The site on this CbrC family protein from Streptomycetaceae is made mostly of loops, rich in aspartate and glutamate, with tyrosines among them. A binder has to cover that surface while compensating the carboxylates for any water it displaces. Nothing here has been assayed: structures and effects on binding alike are a model's predictions.

Target sequence: MSAALPSFRYHPEPVASGSVRESAEACACCERSTGWIYTATFYTAQDVNGQFCPWCIADGSAAERFEGEFTDSYGLDGVSEETLEHVTRRTPGFHAWQDPHWLVHCNDAAAFIGEVGYTELAAHPDALDQLRTDLRIGGWHDASRLENFLTHLAQGASAMLFRCTVCGTHLAYADAS

Starting minibinder, 70 residues: MKPFMFYVLVEGEGILRVLIEAKNKEEAEKKLERVKKMLEDAGIKYEVLTFKEARKLRHKIPLLPRLRVN

Modelled complex:
Amino acid sequence: MSAALPSFRYHPEPVASGSVRESAEACACCERSTGWIYTATFYTAQDVNGQFCPWCIADGSAAERFEGEFTDSYGLDGVSEETLEHVTRRTPGFHAWQDPHWLVHCNDAAAFIGEVGYTELAAHPDALDQLRTDLRIGGWHDASRLENFLTHLAQGASAMLFRCTVCGTHLAYADAS
Amino acid sequence: MKPFMFYVLVEGEGILRVLIEAKNKEEAEKKLERVKKMLEDAGIKYEVLTFKEARKLRHKIPLLPRLRVN
Repeated sequence: MSAALPSFRYHPEPVASGSVRESAEACACCERSTGWIYTATFYTAQDVNGQFCPWCIADGSAAERFEGEFTDSYGLDGVSEETLEHVTRRTPGFHAWQDPHWLVHCNDAAAFIGEVGYTELAAHPDALDQLRTDLRIGGWHDASRLENFLTHLAQGASAMLFRCTVCGTHLAYADAS
Repeated sequence: MKPFMFYVLVEGEGILRVLIEAKNKEEAEKKLERVKKMLEDAGIKYEVLTFKEARKLRHKIPLLPRLRVN
């Protein structure tokens, strides 16, 4: 079989995001040295020694064998049970300063693109406007303080950028150290 | 340190997810016992769920804010 990485609908660039890296480390699930290893968090009550290759994530075997999830299901309200299982058990999670959570749009999970600063976020005015709105709802009432916060993303806070799997709109939330 | 996730059904409230940072499962379970004692001391009725039990219930009852224990 080719060593090509699995495709992940909800995390299309896991190497670019840093969630998967080249490594000779053997997969804790299949015990093979596949050349690639997952680097982020796996939530389980079991004592797992090591990390998983992307293939054991994609086919669900790691989550099944070790009875856990790569992403907390909090915030995945309104998606189908199949989508919820796919995101939490067959999709690599991502690194975050706080606990990561997955965005939803058009009754599907969005695809995680990466951790970005203001410059990349501003190239997606849909995501930037949505983030402003969410921050205002969350208590950021002073417009100049809000804009100052946004323009300083990547200096102690970052945006977690997503793209809707249905309509293609971009979404983000702010993550702080 | 490694994250361990436990699920505690708090009667009348919902599922409390308890994220414990520990070196291994034994240490994580000792820290979970501290959470259980806090609930007992507060007079709160609860049940520790298996992962499978928690998965079955999470679409039927509320998820409480996650508790992090370092």

Each mutant is made from, and compared with, the parent sequence, meaning the best binder so far. Replacements are always in the binder.

F6K puts lysine in the binder's first strand, where Phe6 rests against target Ala45. The mutant is predicted to bind far more weakly and is dropped. No reliable bound structure emerges, but a charged amine is probably a poor substitute for a ring beside alanine's methyl group.

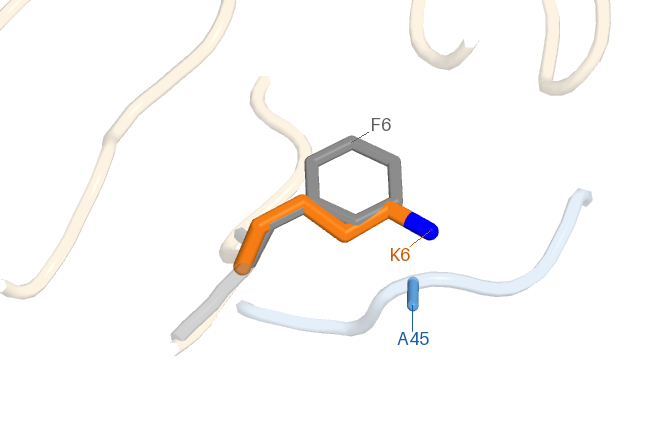
F6K beside target Ala45, with the old side chain gray, the new one orange and the target's residues blue. Dashes in these pictures mark polar contacts in a single prediction; the description keeps to bonds found in a majority of the models.

P3T and M5R change the same strand, where Pro3 touches target Thr41, and Met5 lies on target Tyr43 while pairing its backbone with target Thr44. Predicted affinity is lower, so the parent sequence stays. Arg5 keeps those contacts and adds salt bridges to target Glu69 and Asp72, while Thr3 only grazes the surface. The new ion pairs may not repay their desolvation and the lost proline contact.

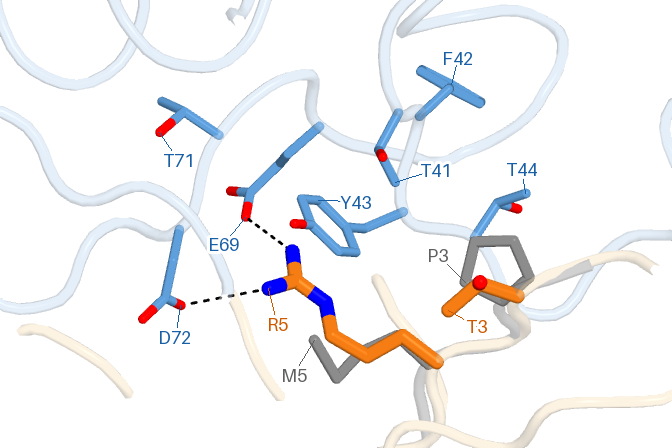
P3T and M5R with target Thr41, Tyr43, Thr44, Glu69 and Asp72.

P3L and F4Q replace that proline and its neighbor Phe4, which lies along target Ala45, Gln46 and Asp47. The mutant scores far below the parent sequence and is discarded. Its placement is uncertain; losing the broad aromatic face is a plausible cause, though the leucine may contribute.

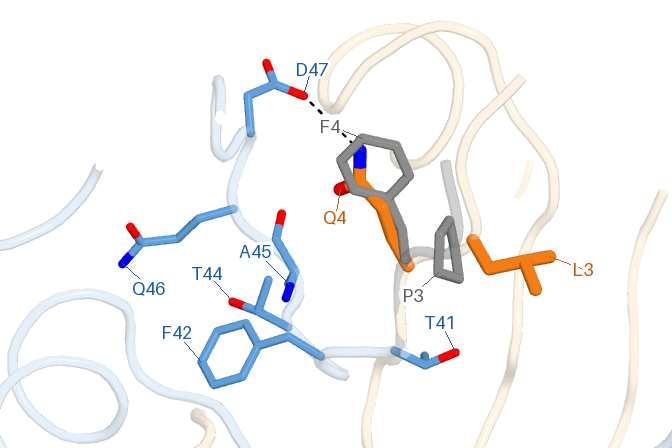
P3L and F4Q with target Thr41, Ala45, Gln46 and Asp47.

R17K alters a second-strand arginine that pairs with target Asp72 and leans on target Tyr74, while F51S removes a second-helix ring covering target Glu67, Gly68 and Glu69. Together they are expected to hurt, and neither is kept. With no dependable pose, lost packing from the much smaller serine is only a guess.

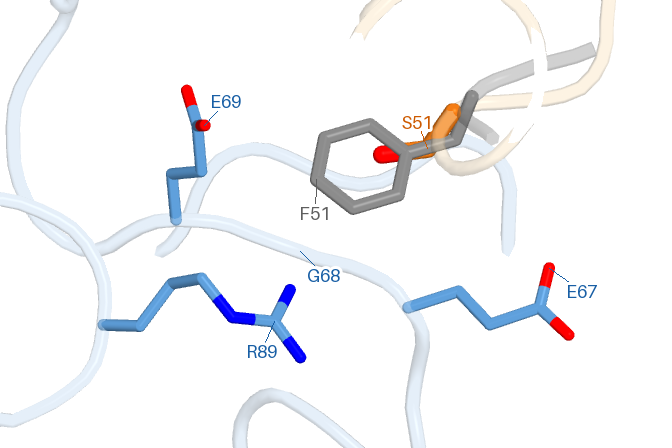
F51S near target Glu67, Gly68, Glu69 and Arg89.

F51Y adds a hydroxyl to the same ring over target Glu67 to Glu69. This mutant is predicted to bind far more tightly and becomes the parent sequence. Tyr51 preserves the packing and hydrogen-bonds to target Glu69 and Arg89. A hydroxyl can both donate and accept, which likely suits a spot between an acid and a base.

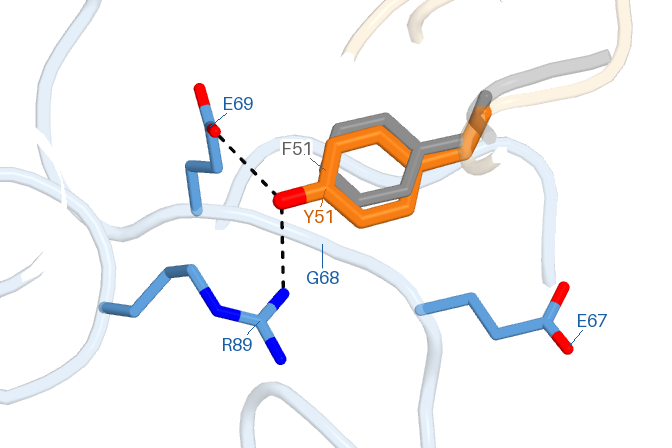
F51Y with target Glu67, Gly68, Glu69 and Arg89.

P3Q, I61V and R66M come together. Binder Pro3 touches target Thr41, loop residue Ile61 has no lasting contact, and loop residue Arg66 forms salt bridges with target Asp72 and Asp99. Predicted affinity is higher, and all three are carried forward. Met66 lies against both aspartates, Gln3 makes little contact, and binder Lys2 gains a hydrogen bond to target Asn49. The Arg66 salt bridges appear dispensable, but no single replacement can take the credit.

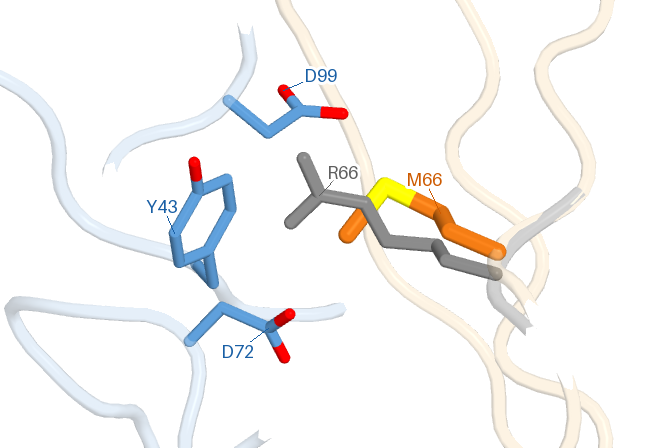
R66M with target Tyr43, Asp72 and Asp99.

L19K, K25Y and M66Y change second-strand Leu19, which sits on target Tyr43; first-helix Lys25, which brushes target Ala45 and Asp47; and Met66, against target Asp72 and Asp99. The mutant scores far below the parent sequence and is set aside. Lys19 pairs with target Asp72 and Asp99 and both tyrosines find contacts, but binder Met5 loses a backbone hydrogen bond to target Ala45. Disturbed strand pairing or a partly buried charge could outweigh the additions.

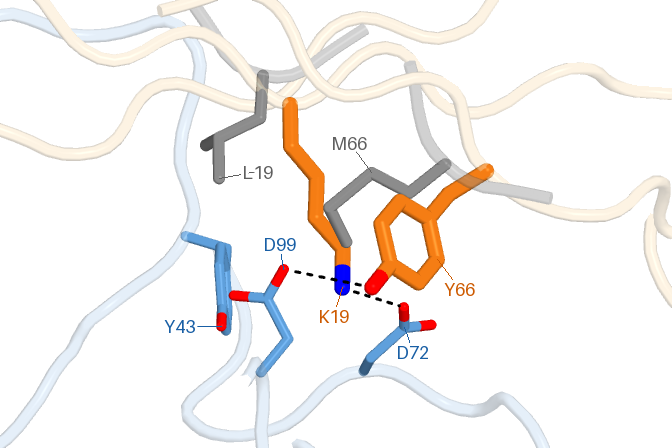
L19K and M66Y with target Tyr43, Asp72 and Asp99.

L19R, Y51H and R55I replace the leucine on target Tyr43, the tyrosine bonded to target Glu69 and Arg89, and a second-helix arginine paired with target Glu85. The combination is computed to be strongly unfavorable and is not kept. Arg19 reaches target Asp99, but His51 lacks the tyrosine's hydrogen bonds and Ile55 hardly meets the target. Those losses along the helix probably contribute.

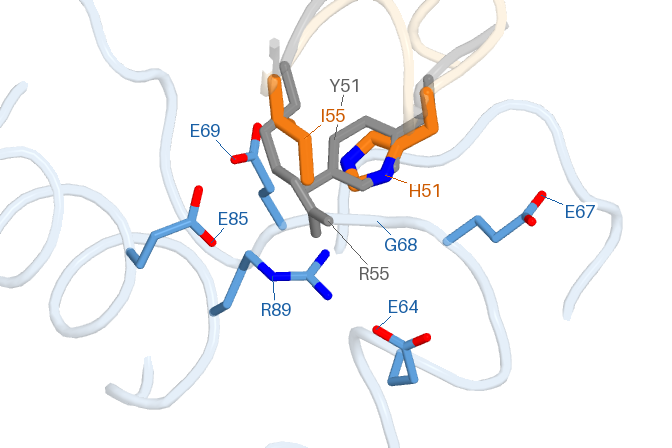
Y51H and R55I with target Glu67, Gly68, Glu69, Glu85 and Arg89.

L63A and P65E fall in a binder loop, where Leu63 touches target Tyr74 and Pro65 has no regular partner. The pair is expected to help and joins the parent sequence. Ala63 still touches the tyrosine, now along with binder Tyr7 and Ile15, while Glu65 finds no steady contact. A smaller side chain may let the ring settle against the binder's strands, or removing proline may relax the loop.

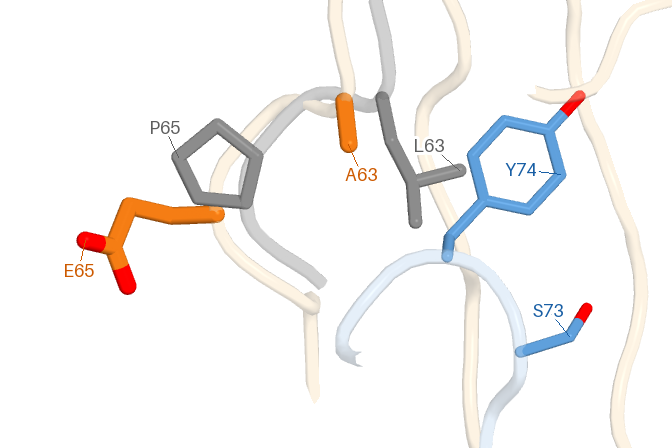
L63A and P65E near target Ser73 and Tyr74.

I15P changes the second-strand isoleucine now lying against target Tyr74. Predicted affinity is lower, so Ile15 stays. Pro15 touches the same ring, and the contacts do not explain the difference. Proline lacks a backbone NH and may strain the strand.

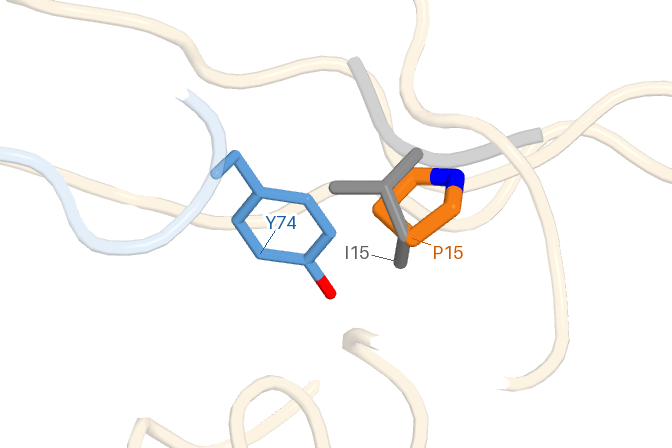
I15P beside target Tyr74.

L57D puts an acid in the second helix, where Leu57 only skims target Tyr74. Predicted affinity is essentially unchanged, and the parent sequence is retained. Asp57 is just as peripheral, which may be why its charge is tolerated.

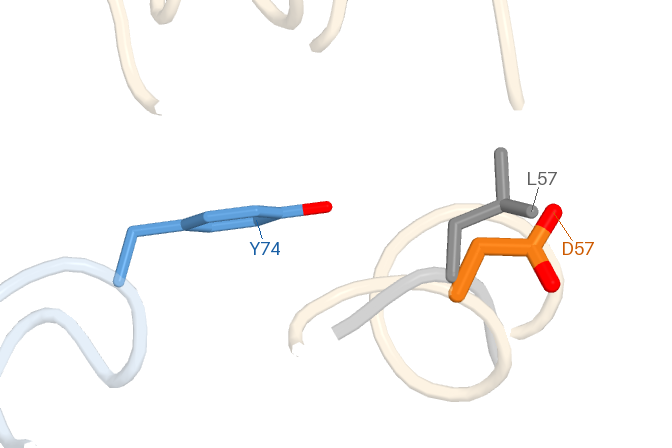
L57D beside target Tyr74.

K2R, R17D and R58E change three basic residues. Binder Lys2 pairs with target Asp47, and binder Arg17 with target Asp72. Arg58, in a binder loop, bridges target Glu69, Glu81 and Glu85 and also contacts target Ser73, Tyr74 and Leu84. The mutant is predicted to bind far more weakly and is dropped. It cannot be placed with confidence, but two charge reversals facing carboxylates would be expected to cause repulsion.

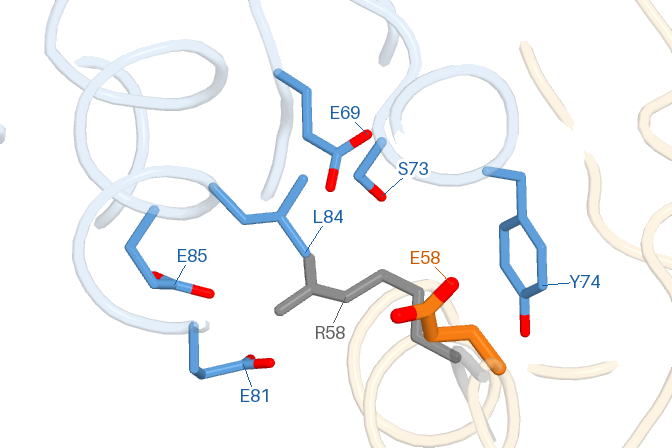
R58E, laid onto the parent sequence's pose, with target Glu69, Tyr74, Glu81 and Glu85.

F6R, R55Y and M66K replace the binder's contacts with target Ala45, Glu85 and Asp99, respectively. Predicted affinity is far lower, and none is kept. There is no trustworthy complex to inspect. The result echoes F6K, suggesting that a cation fits position 6 poorly, although the other replacements may share the blame.

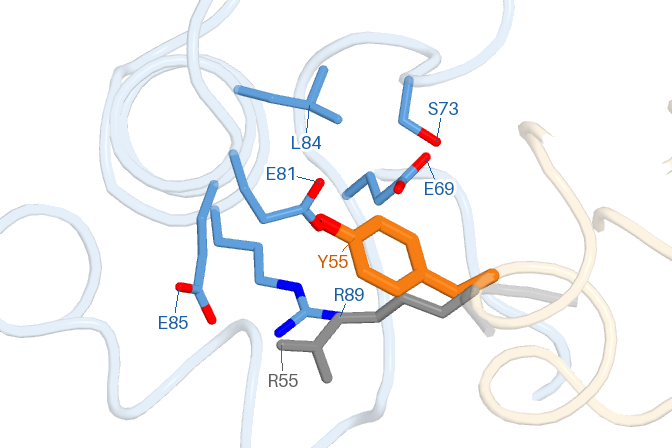
R55Y with target Glu69, Glu85 and Arg89.

L19G, K25R and R68E change the leucine on target Tyr43, a lysine with a backbone hydrogen bond to target Asp47, and a fourth-strand arginine paired with target Asp99. The mutant scores far below the parent sequence, which stands. Arg25 keeps the backbone bond and adds contact with target Ala45, but Gly19 loses the tyrosine and Glu68 faces the aspartate. A packing gap and like-charge repulsion are the likely costs.

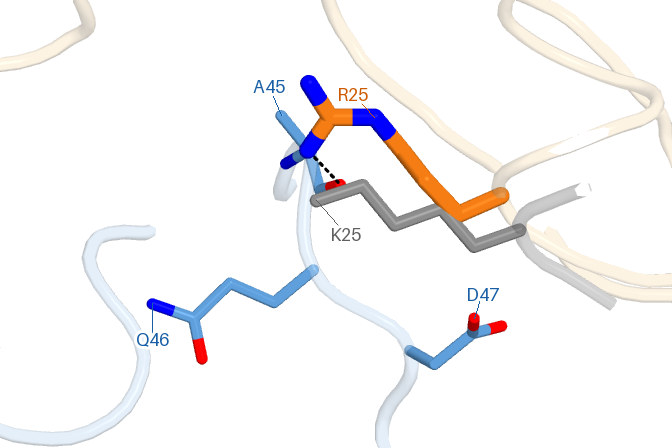
K25R with target Ala45, Gln46 and Asp47.

Y51F removes the hydroxyl bonded to target Glu69 and Arg89, and V61Y enlarges a loop residue at the fringe of target Tyr74. The pair is computed to be unfavorable and is discarded. Phe51 keeps the packing without the hydrogen bonds, and Tyr61 has no persistent contact. Given the earlier F51Y result, the missing hydroxyl is the likelier cause.

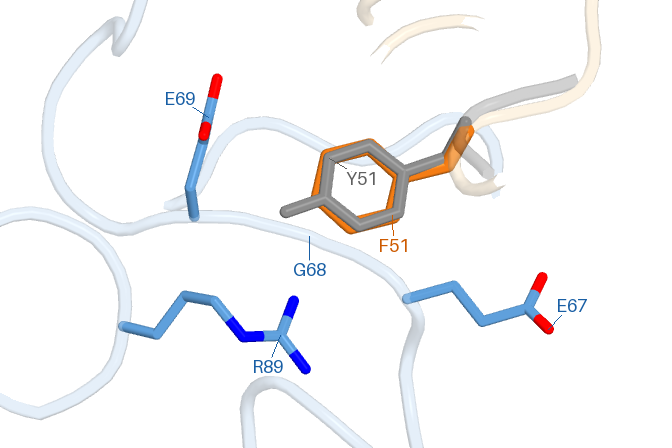
Y51F with target Glu67, Gly68, Glu69 and Arg89.

The best design overall carries P3Q, F51Y, I61V, L63A, P65E and R66M. It is predicted to bind far more tightly than the start, with a confidently modelled interface.

Final sequence: MKQFMFYVLVEGEGILRVLIEAKNKEEAEKKLERVKKMLEDAGIKYEVLTYKEARKLRHKVPALEMLRVN

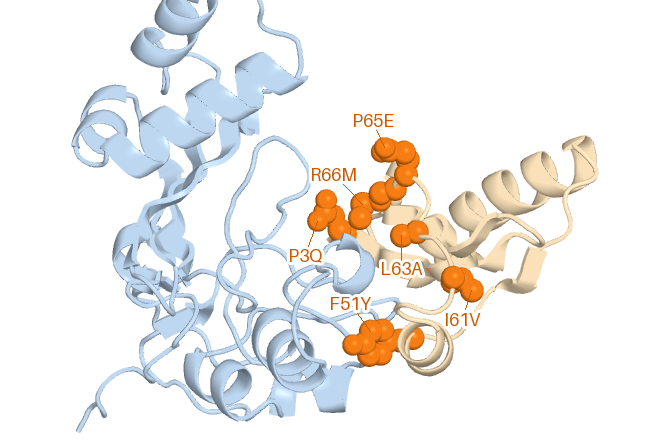
The final complex, with the target pale blue, the binder pale orange and side chains that differ from the start as orange spheres.

The predictions favor a binder whose first strand pairs with the backbone of target Thr44 and Ala45, with nonpolar side chains at binder positions 4, 5, 6 and 19 covering target Tyr43 through Asp47. The clearest gain comes from tyrosine at position 51, which combines packing with hydrogen bonds to target Glu69 and Arg89. Binder Tyr7, Ile15 and a small Ala63 surround target Tyr74.

Basic side chains appear favored at binder positions 2, 17, 55, 58 and 68, opposite target carboxylates, though that evidence comes from contacts and combined replacements. Extra salt bridges do not guarantee higher predicted affinity: mutants with a cation at position 5, 6 or 19 all score lower, while neutral methionine serves at 66. The predictions also argue against proline at 15 and, less directly, against glycine at 19 and acids at 17, 58 or 68.